The target is the putative catalytic core domain of a MazG NTP pyrophosphohydrolase: MTDTNYEEAIGQWHRDRNLIDGSTDKDQYMKLIQEAGELSDSLCKGKDIRDDIGDMMVVLINIMVRNNLTMKECLSVAYDDIKDRRGKMVDGVFIKEGDN

The starting design is a 94-residue minibinder: NNFLVAPLYFAFEFLAEQADDKTLDLADKLVDKDKTLNKDGKKTLHEFIKLVKEKKKNGTADEKKLLKVLKKIAADKKKRKALFRIFQEALRNK

Backbone model:
Amino acid sequence: MTDTNYEEAIGQWHRDRNLIDGSTDKDQYMKLIQEAGELSDSLCKGKDIRDDIGDMMVVLINIMVRNNLTMKECLSVAYDDIKDRRGKMVDGVFIKEGDN
Amino acid sequence: NNFLVAPLYFAFEFLAEQADDKTLDLADKLVDKDKTLNKDGKKTLHEFIKLVKEKKKNGTADEKKLLKVLKKIAADKKKRKALFRIFQEALRNK
């Protein structure tokens, strides 16, 4: 485990290369779609997906920095949305608790 | 073909919704100048852009032709890379 704050480091990497003001949310969304395609390809081939997942996160960090957002903020909103949903996967079928 | 068509279809739908005519015209020019594409690659990407314009203008596009174009792009790494590079550049120059 490293002590590197990767969100902060990648944010600075974007700034150093003028990738915040020098790009747009629309062009970064296209890049995110491209990286999702690379992940799909790696999954189909049974390859290591660490680079694909990381590349998608690099793009997400670009969009977050341009919009003055942090990972913590975004994950907090997402978690609040899902935290009380009930159910679990049983034998390939998702079973919602008390939701039939 | 291990690169799925679905991401390319999402790109098509996004561009039809979000790219203006200036962006699409710039994309056509960038295809012409692209150094990595052969003649077939340029023709394929011009056809992709034409389909985006058709969808944008009419609310629909020739789905059979679209599927053929998307499969050609999905099957060719150079076409896939060029498509995303060109549109990323075109969307920045708005």
């Amino acid at each position: 485990m490293t002590d590197t704050n990767y969100e902060e480091a990648i944010g600075q990497w974007h700034r150093d290369r003028n990738l915040i003001d020098g790009s747009t949310d629309k062009d970064q969304y296209m890049k995110l779609i491209q990286e999702a395609g690379e992940l799909s390809d790696s999954l189909c081939k049974g390859k290591d997906i660490r680079d694909d997942i990381g590349d998608m996160m690099v793009v997400l960090i670009n969009i977050m920095v341009r919009n003055n957002l942090t990972m913590k903020e975004c994950l907090s909103v997402a978690y609040d949305d899902i935290k009380d949903r009930r159910g679990k996967m049983v034998d390939g079928v998702f079973i919602k608790e008390g939701d039939n | 073909n291990n690169f799925l068509v679905a991401p390319l279809y999402f790109a098509f739908e996004f561009l039809a919704e979000q790219a203006d005519d200036k962006t699409l015209d710039l994309a056509d020019k960038l295809v012409d100048k692209d150094k990595t594409l052969n003649k077939d690659g340029k023709k394929t990407l011009h056809e992709f852009i034409k389909l985006v314009k058709e969808k944008k203008k009419n609310g629909t596009a020739d789905e059979k032709k679209l599927l053929k174009v998307l499969k050609k792009i999905a099957a060719d790494k150079k076409k896939r890379k060029a498509l995303f590079r060109i549109f990323q550049e075109a969307l920045r120059n708005k």

The site is a mostly helical surface where the target's hydrophobic Met30 and Ile33 lie among polar neighbors, including Lys26, Asp27 and Gln34. The binder covers it with helices 1 and 5. All structures and effects described here are a model's predictions, plausible but untested by experiment.

Substitutions are always in the binder. Each variant is built on and compared with the working design, meaning the best so far, and is set aside unless it improves on it.

## Variant 1: positions 3 and 14

Phe3 to Tyr and Phe14 to Met both fall in helix 1. Phe3 has no steady contact, while Phe14 rests against the target's Lys26, Tyr29 and Met30. The variant brings a predicted loss of affinity. It has no reliable bound structure, but a flexible methionine may replace the broad ring poorly.

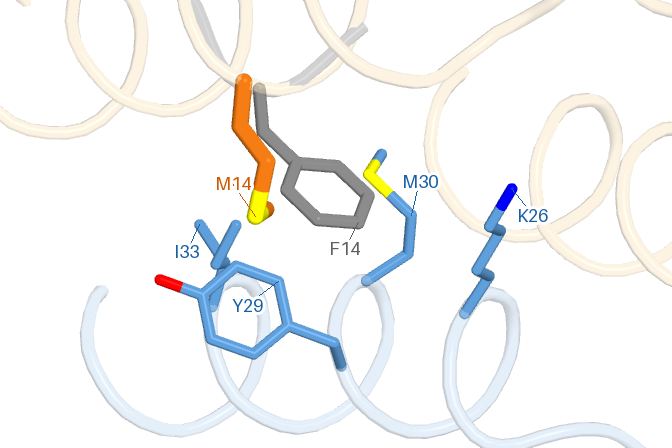
Phe14 to Met, overlaid on the working design's pose, with the old side chain gray, the new one orange and target Lys26, Tyr29, Met30 and Ile33 blue. In every panel, a dashed line is a polar contact in that particular model; only those that persist from model to model count as bonds in the text.

## Variant 2: positions 2 and 91

Asn2 to Lys accompanies Leu91 to Gln. Asn2 grazes target Asp41 and Cys44. Leu91, in helix 5, lies against target Lys26, Asp27 and Met30 and has a backbone hydrogen bond with Thr24. This form is predicted to grip less tightly. Its placement is uncertain, though a polar amide plausibly suits the methionine less well.

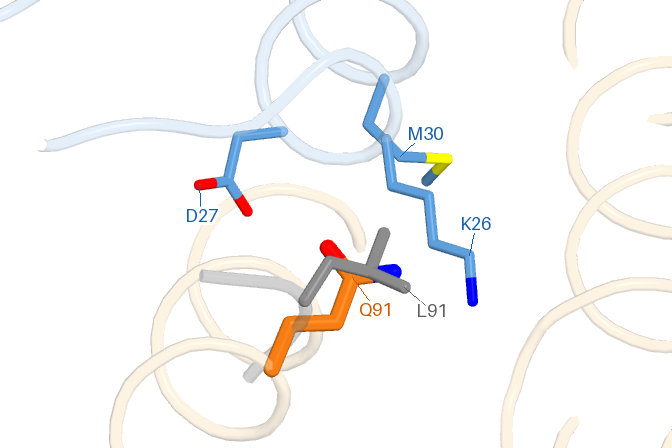
Leu91 to Gln beside target Lys26, Asp27 and Met30.

## Variant 3: positions 23 and 93

Thr23 to Ile, in helix 2, and Asn93 to Asp, in helix 5, alter residues with no steady target contact. The short version: likely worse binding. No dependable pose emerges, and the contacts do not explain the loss.

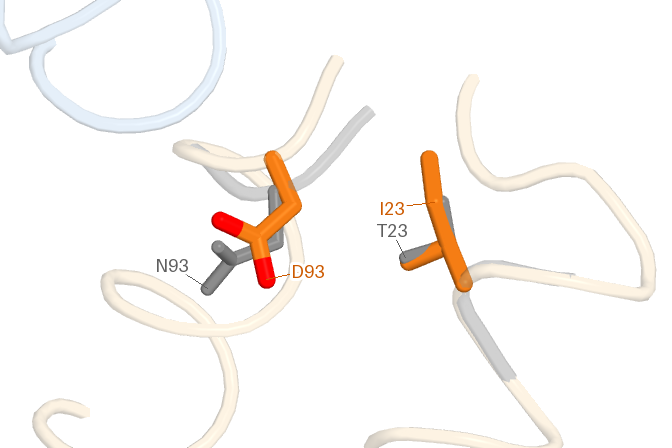
Thr23 to Ile and Asn93 to Asp on the working design's pose, with no target residue close enough to draw.

## Variant 4: positions 2 and 11

Asn2 to Lys returns at the rim, now with Ala11 to Trp. Ala11, in helix 1, sits against target Met30 and Ile33. Predicted affinity falls. The binder cannot be placed confidently, perhaps because tryptophan overfills a space suited to a methyl group.

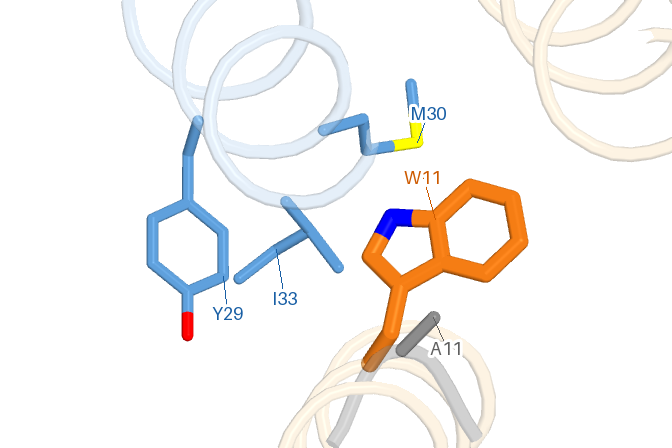
Ala11 to Trp beside target Tyr29, Met30 and Ile33.

## Variant 5: positions 4 and 92

Leu4 to Ser is paired with Arg92 to Tyr. Leu4 brushes target Ser40 from helix 1, and Arg92 meets target Ser23 and Asp27 from helix 5. This form is expected to hold less tightly. Its contacts are unresolved, but removing a positive charge beside an aspartate could contribute.

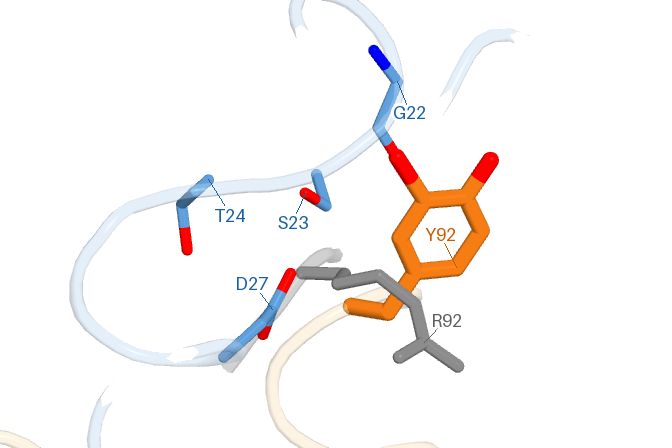
Arg92 to Tyr beside target Gly22, Ser23, Thr24 and Asp27.

## Variant 6: positions 88 and 91

Gln88 to Leu and Leu91 to Asn change two helix 5 residues that touch target Met30. Gln88 also contacts target Lys31 and hydrogen-bonds to Gln34. In short, binding is likely worse. No clear pose results, but leucine's side chain cannot make that bond, and asparagine probably offers poorer hydrophobic cover.

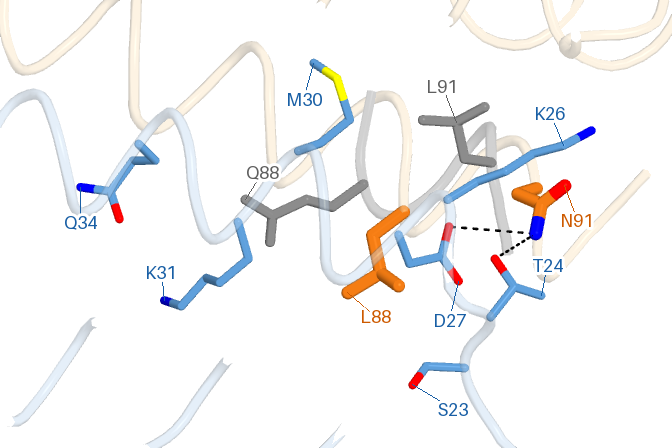
Gln88 to Leu and Leu91 to Asn near target Lys26, Asp27, Met30, Lys31 and Gln34.

## Variant 7: positions 81 and 88

Lys81 to Arg comes with Gln88 to Ala in helix 5. Lys81 only just reaches target Gln34, the hydrogen-bond partner of binder Gln88. The result is a predicted affinity loss. The geometry is uncertain, although the missing glutamine amide is again a reasonable suspect.

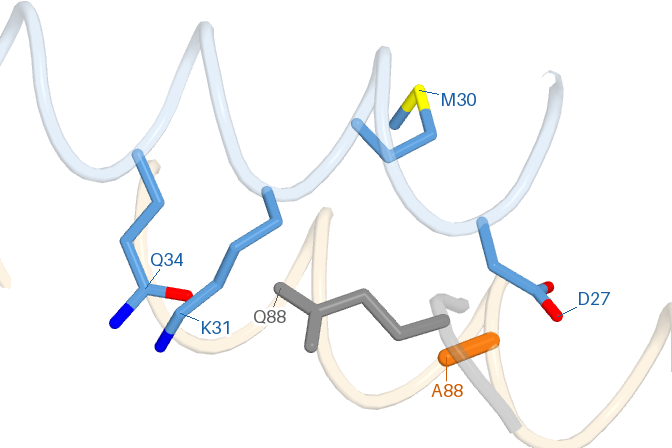
Gln88 to Ala beside target Asp27, Met30, Lys31 and Gln34.

## Variant 8: positions 84 and 87

Phe84 to Thr and Phe87 to Leu replace two helix 5 rings. Both touch target Met30, and Phe84 also meets target Ile33 and Gln34. The modelled grip loosens. There is no trustworthy pose, but smaller side chains may leave the hydrophobic patch partly uncovered.

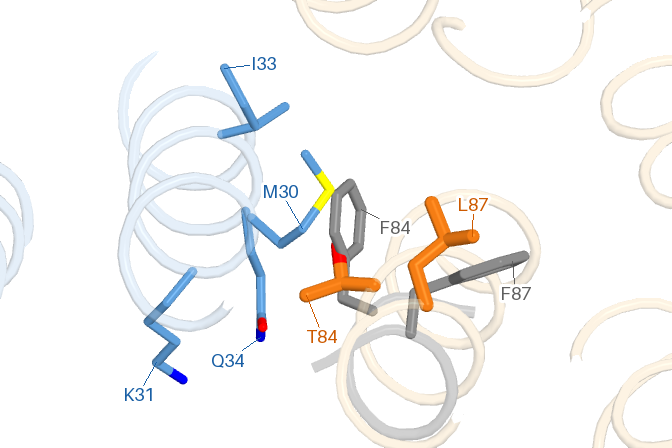
Phe84 to Thr and Phe87 to Leu beside target Met30, Lys31, Ile33 and Gln34.

## Variant 9: positions 3 and 10

Phe3 to Gly and Phe10 to Leu replace two helix 1 rings. Phe3 has no lasting contact, and Phe10 skims target Ile33. The short version: likely better binding.

Leu10 now settles against target Ile33, Gly3 makes a backbone hydrogen bond to target Ser40, and binder Asn1 gains a hydrogen bond to target Asp41. Less bulk may let this end of the helix sit closer, though neither substitution can be credited alone. Both enter the working design.

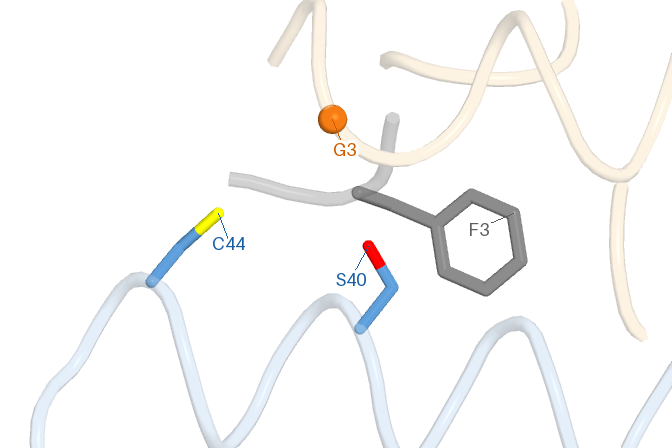
Phe3 to Gly near target Ser40 and Cys44, with the previous binder overlaid on the new pose.

## Variant 10: positions 4 and 84

Leu4 to Gln is combined with Phe84 to Leu. Leu4 now lies on target Gly37, while Phe84 spans target Met30, Ile33 and Gln34. Predicted affinity drops sharply. No convincing complex forms in the model, possibly because both helices give up hydrophobic surface at once.

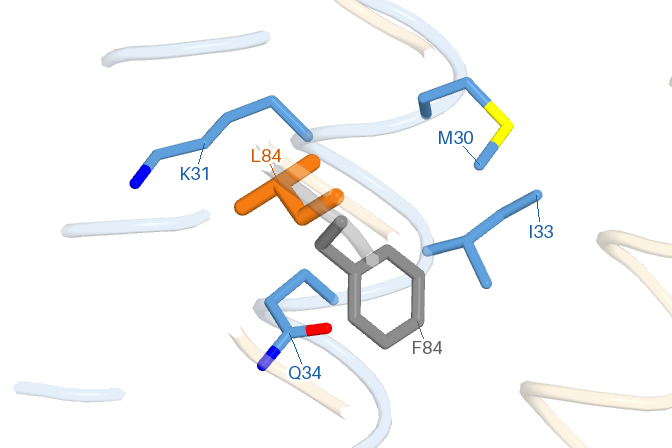
Phe84 to Leu beside target Met30, Lys31, Ile33 and Gln34.

## Variant 11: positions 10 and 22

Leu10 to Arg changes a contact with target Ile33, and Lys22 to Ala changes a helix 2 residue with no steady target partner. This form is predicted to bind less tightly. Arg10 scarcely reaches the isoleucine and Ala22 stays out of the interface, suggesting that a charged side chain serves this hydrophobic spot poorly.

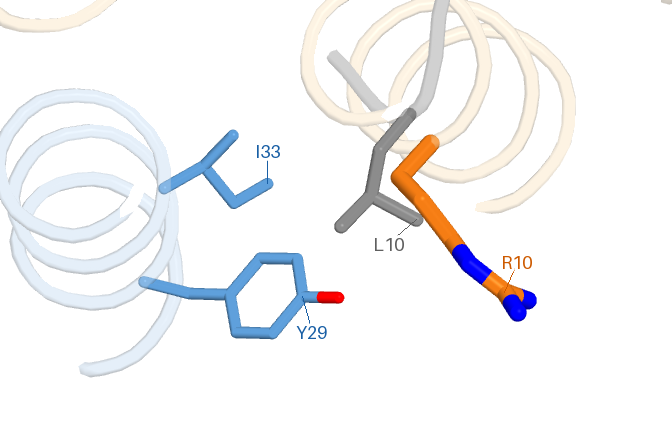
Leu10 to Arg beside target Tyr29 and Ile33.

## Variant 12: positions 1 and 7

Asn1 to Asp accompanies Pro7 to Trp. The terminal Asn1 hydrogen-bonds to target Asp41, and Pro7, in helix 1, rests on target Gly37. In brief, binding is likely worse. The pose is undetermined, but repulsion between aspartates and crowding by tryptophan are both possible.

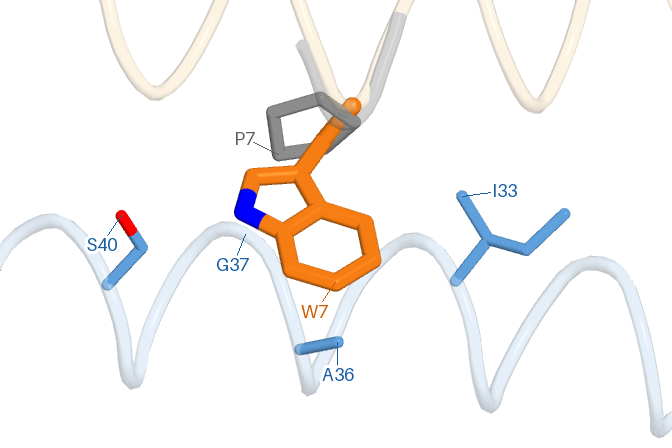
Pro7 to Trp beside target Ile33, Ala36, Gly37 and Ser40.

## Variant 13: positions 15, 91 and 92

This variant combines Leu15 to Gly in helix 1 with Leu91 to Phe and Arg92 to Leu. Both original leucines touch target Met30, and Arg92 forms a salt bridge with target Asp27. The predicted loss of affinity is large. No reliable structure separates the causes, but the salt bridge becomes impossible, and glycine may cost both packing and helix stability.

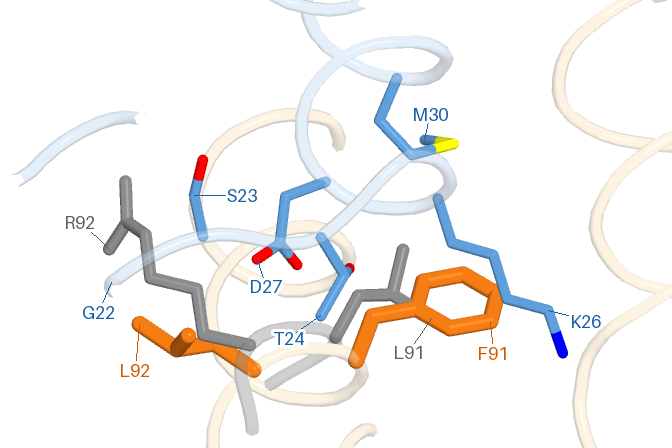
Leu91 to Phe and Arg92 to Leu near target Ser23, Lys26, Asp27 and Met30.

## Variant 14: positions 84 and 91

Phe84 to Asn joins Leu91 to Phe. Both original residues contact target Met30, with Phe84 extending to target Ile33 and Leu91 to target Lys26. This form is expected to grip far less tightly. Its placement is unclear, but a small polar residue probably cannot do the work of the ring at position 84.

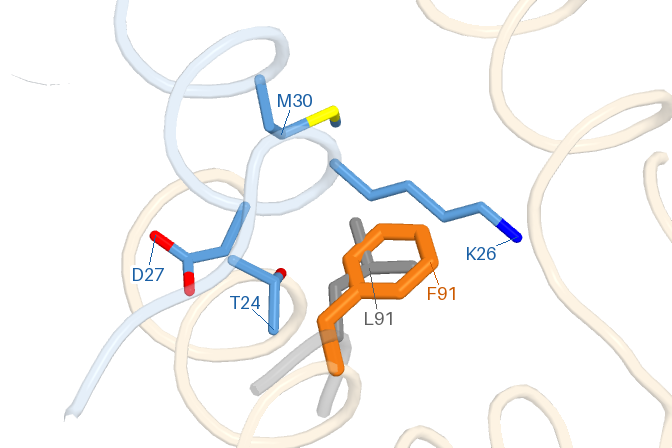
Leu91 to Phe on the working design's pose, beside target Thr24, Lys26, Asp27 and Met30.

## Variant 15: positions 4 and 7

Leu4 to Trp and Pro7 to Ala alter the two residues resting on target Gly37. The short version: likely much better binding.

Trp4 stretches across target Gln34, Gly37 and Glu38. Ala7 only brushes target Ile33 and Gly37, and binder Gly3 loses its bond to target Ser40. Glycine has no side chain, so the target may offer a shallow shelf for a flat indole ring. Alanine also favors a helix more than proline does. Either effect could matter, and both substitutions join the working design.

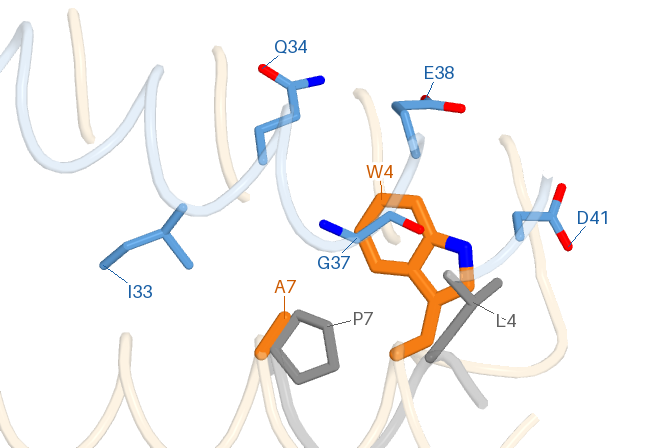
Leu4 to Trp and Pro7 to Ala beside target Ile33, Gln34, Gly37, Glu38 and Asp41.

## Variant 16: positions 11 and 91

Ala11 to Val is paired with Leu91 to His. Ala11 faces target Met30 and Ile33, while Leu91 covers target Lys26, Asp27 and Met30. Predicted affinity falls steeply.

Val11 keeps alanine's partners, but His91 trades its packing for a hydrogen bond to target Asp27. Binder Leu10 and Phe84 lose their packing against target Ile33, and binder Gln18 loses its backbone bond to target Lys26. Binder Asn1 gains a hydrogen bond to target Ser40, yet the new polar contacts apparently cannot repay a loosened core.

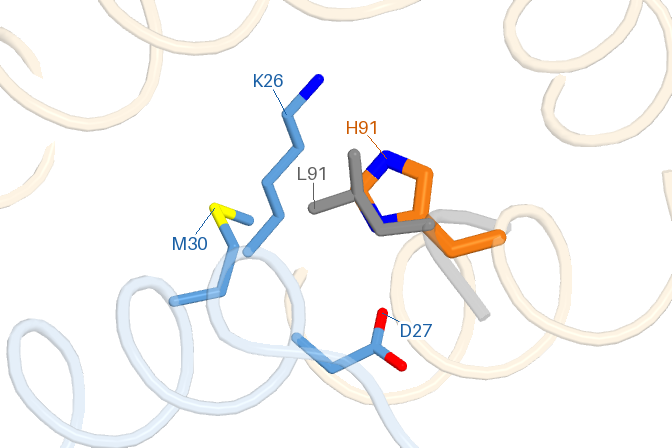
Leu91 to His beside target Lys26, Asp27 and Met30.

## Variant 17: positions 14 and 91

Phe14 to Leu and Leu91 to Phe exchange side chains that both touch target Lys26 and Met30. The modelled grip is far weaker. Phe91 keeps leucine's partners, but Leu14 retains only target Tyr29, and binder Ala11 parts from target Met30. Leucine may be too short at position 14, or the ring at 91 may push the helices off the site.

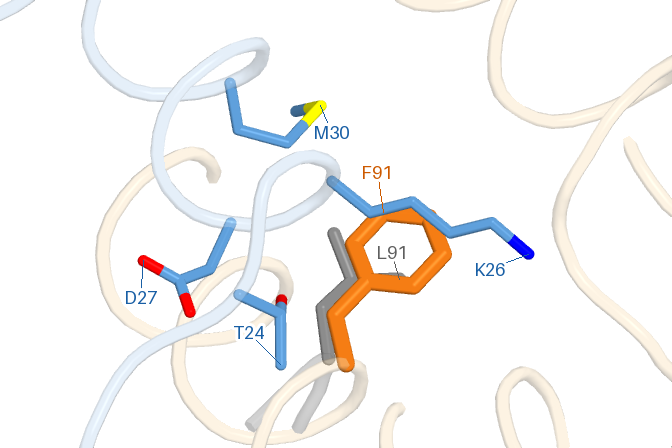
Leu91 to Phe beside target Thr24, Lys26, Asp27 and Met30.

## Variant 18: positions 18, 83 and 94

Gln18 to Glu comes with Leu83 to Phe and Lys94 to Gln. Gln18, in helix 1, touches and hydrogen-bonds to target Lys26. Leu83, in helix 5, grazes target Met30, and the terminal Lys94 has no steady contact. In short, binding is likely better.

Glu18 forms a salt bridge with target Lys26, which binder Gln94 now brushes. Phe83 still only grazes target Met30, while binder Gln88 gains contact with it. The charge pair is an appealing explanation, though it is not tested alone. All three substitutions are kept.

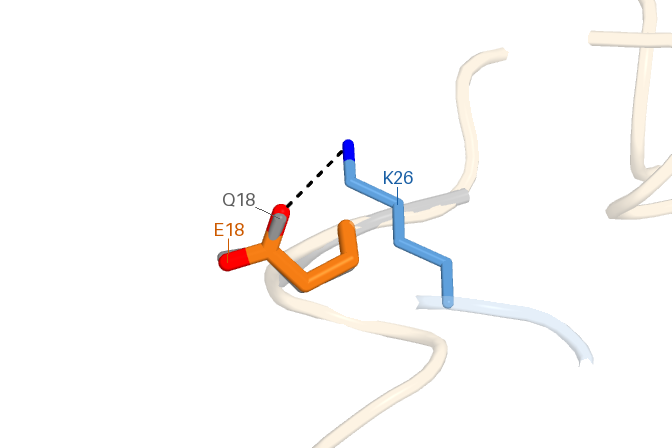
Gln18 to Glu beside target Lys26.

## The final design and what the target favors

The best design combines variants 9, 15 and 18, and is predicted to bind far better than the start, with a confidently modelled interface: NNGWVAALYLAFEFLAEEADDKTLDLADKLVDKDKTLNKDGKKTLHEFIKLVKEKKKNGTADEKKLLKVLKKIAADKKKRKAFFRIFQEALRNQ

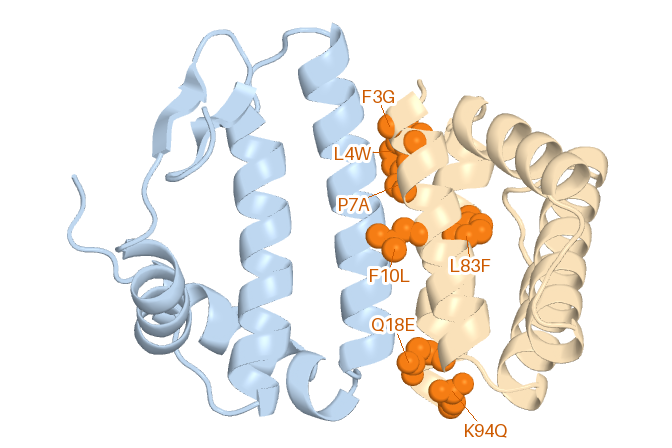
The final complex, with the target pale blue, the binder pale orange and side chains that differ from the start as orange spheres.

Because every variant changes several residues, preferences at single positions are inferences. The predictions favor close hydrophobic cover of target Met30 and Ile33: phenylalanines at binder positions 14, 84 and 87, leucines at 10, 15 and 91, and a small alanine at 11. Over target Gly37, they favor a broad tryptophan at binder position 4 together with alanine at 7, in a design that has glycine at 3.

Around this core, they favor matched polar partners: binder Glu18 with target Lys26, binder Gln88 with target Gln34, binder Arg92 with target Asp27, and binder Asn1 with target Asp41.

The predictions argue against shrinking the binder's core rings, adding bulk at 7 or 11, putting polar or charged side chains at 10, 84 or 91, and giving up the amide at 88 or the charge at 92. Shape seems to matter alongside hydrophobicity, since every variant that replaces binder Leu91, even with phenylalanine, is predicted to bind less well.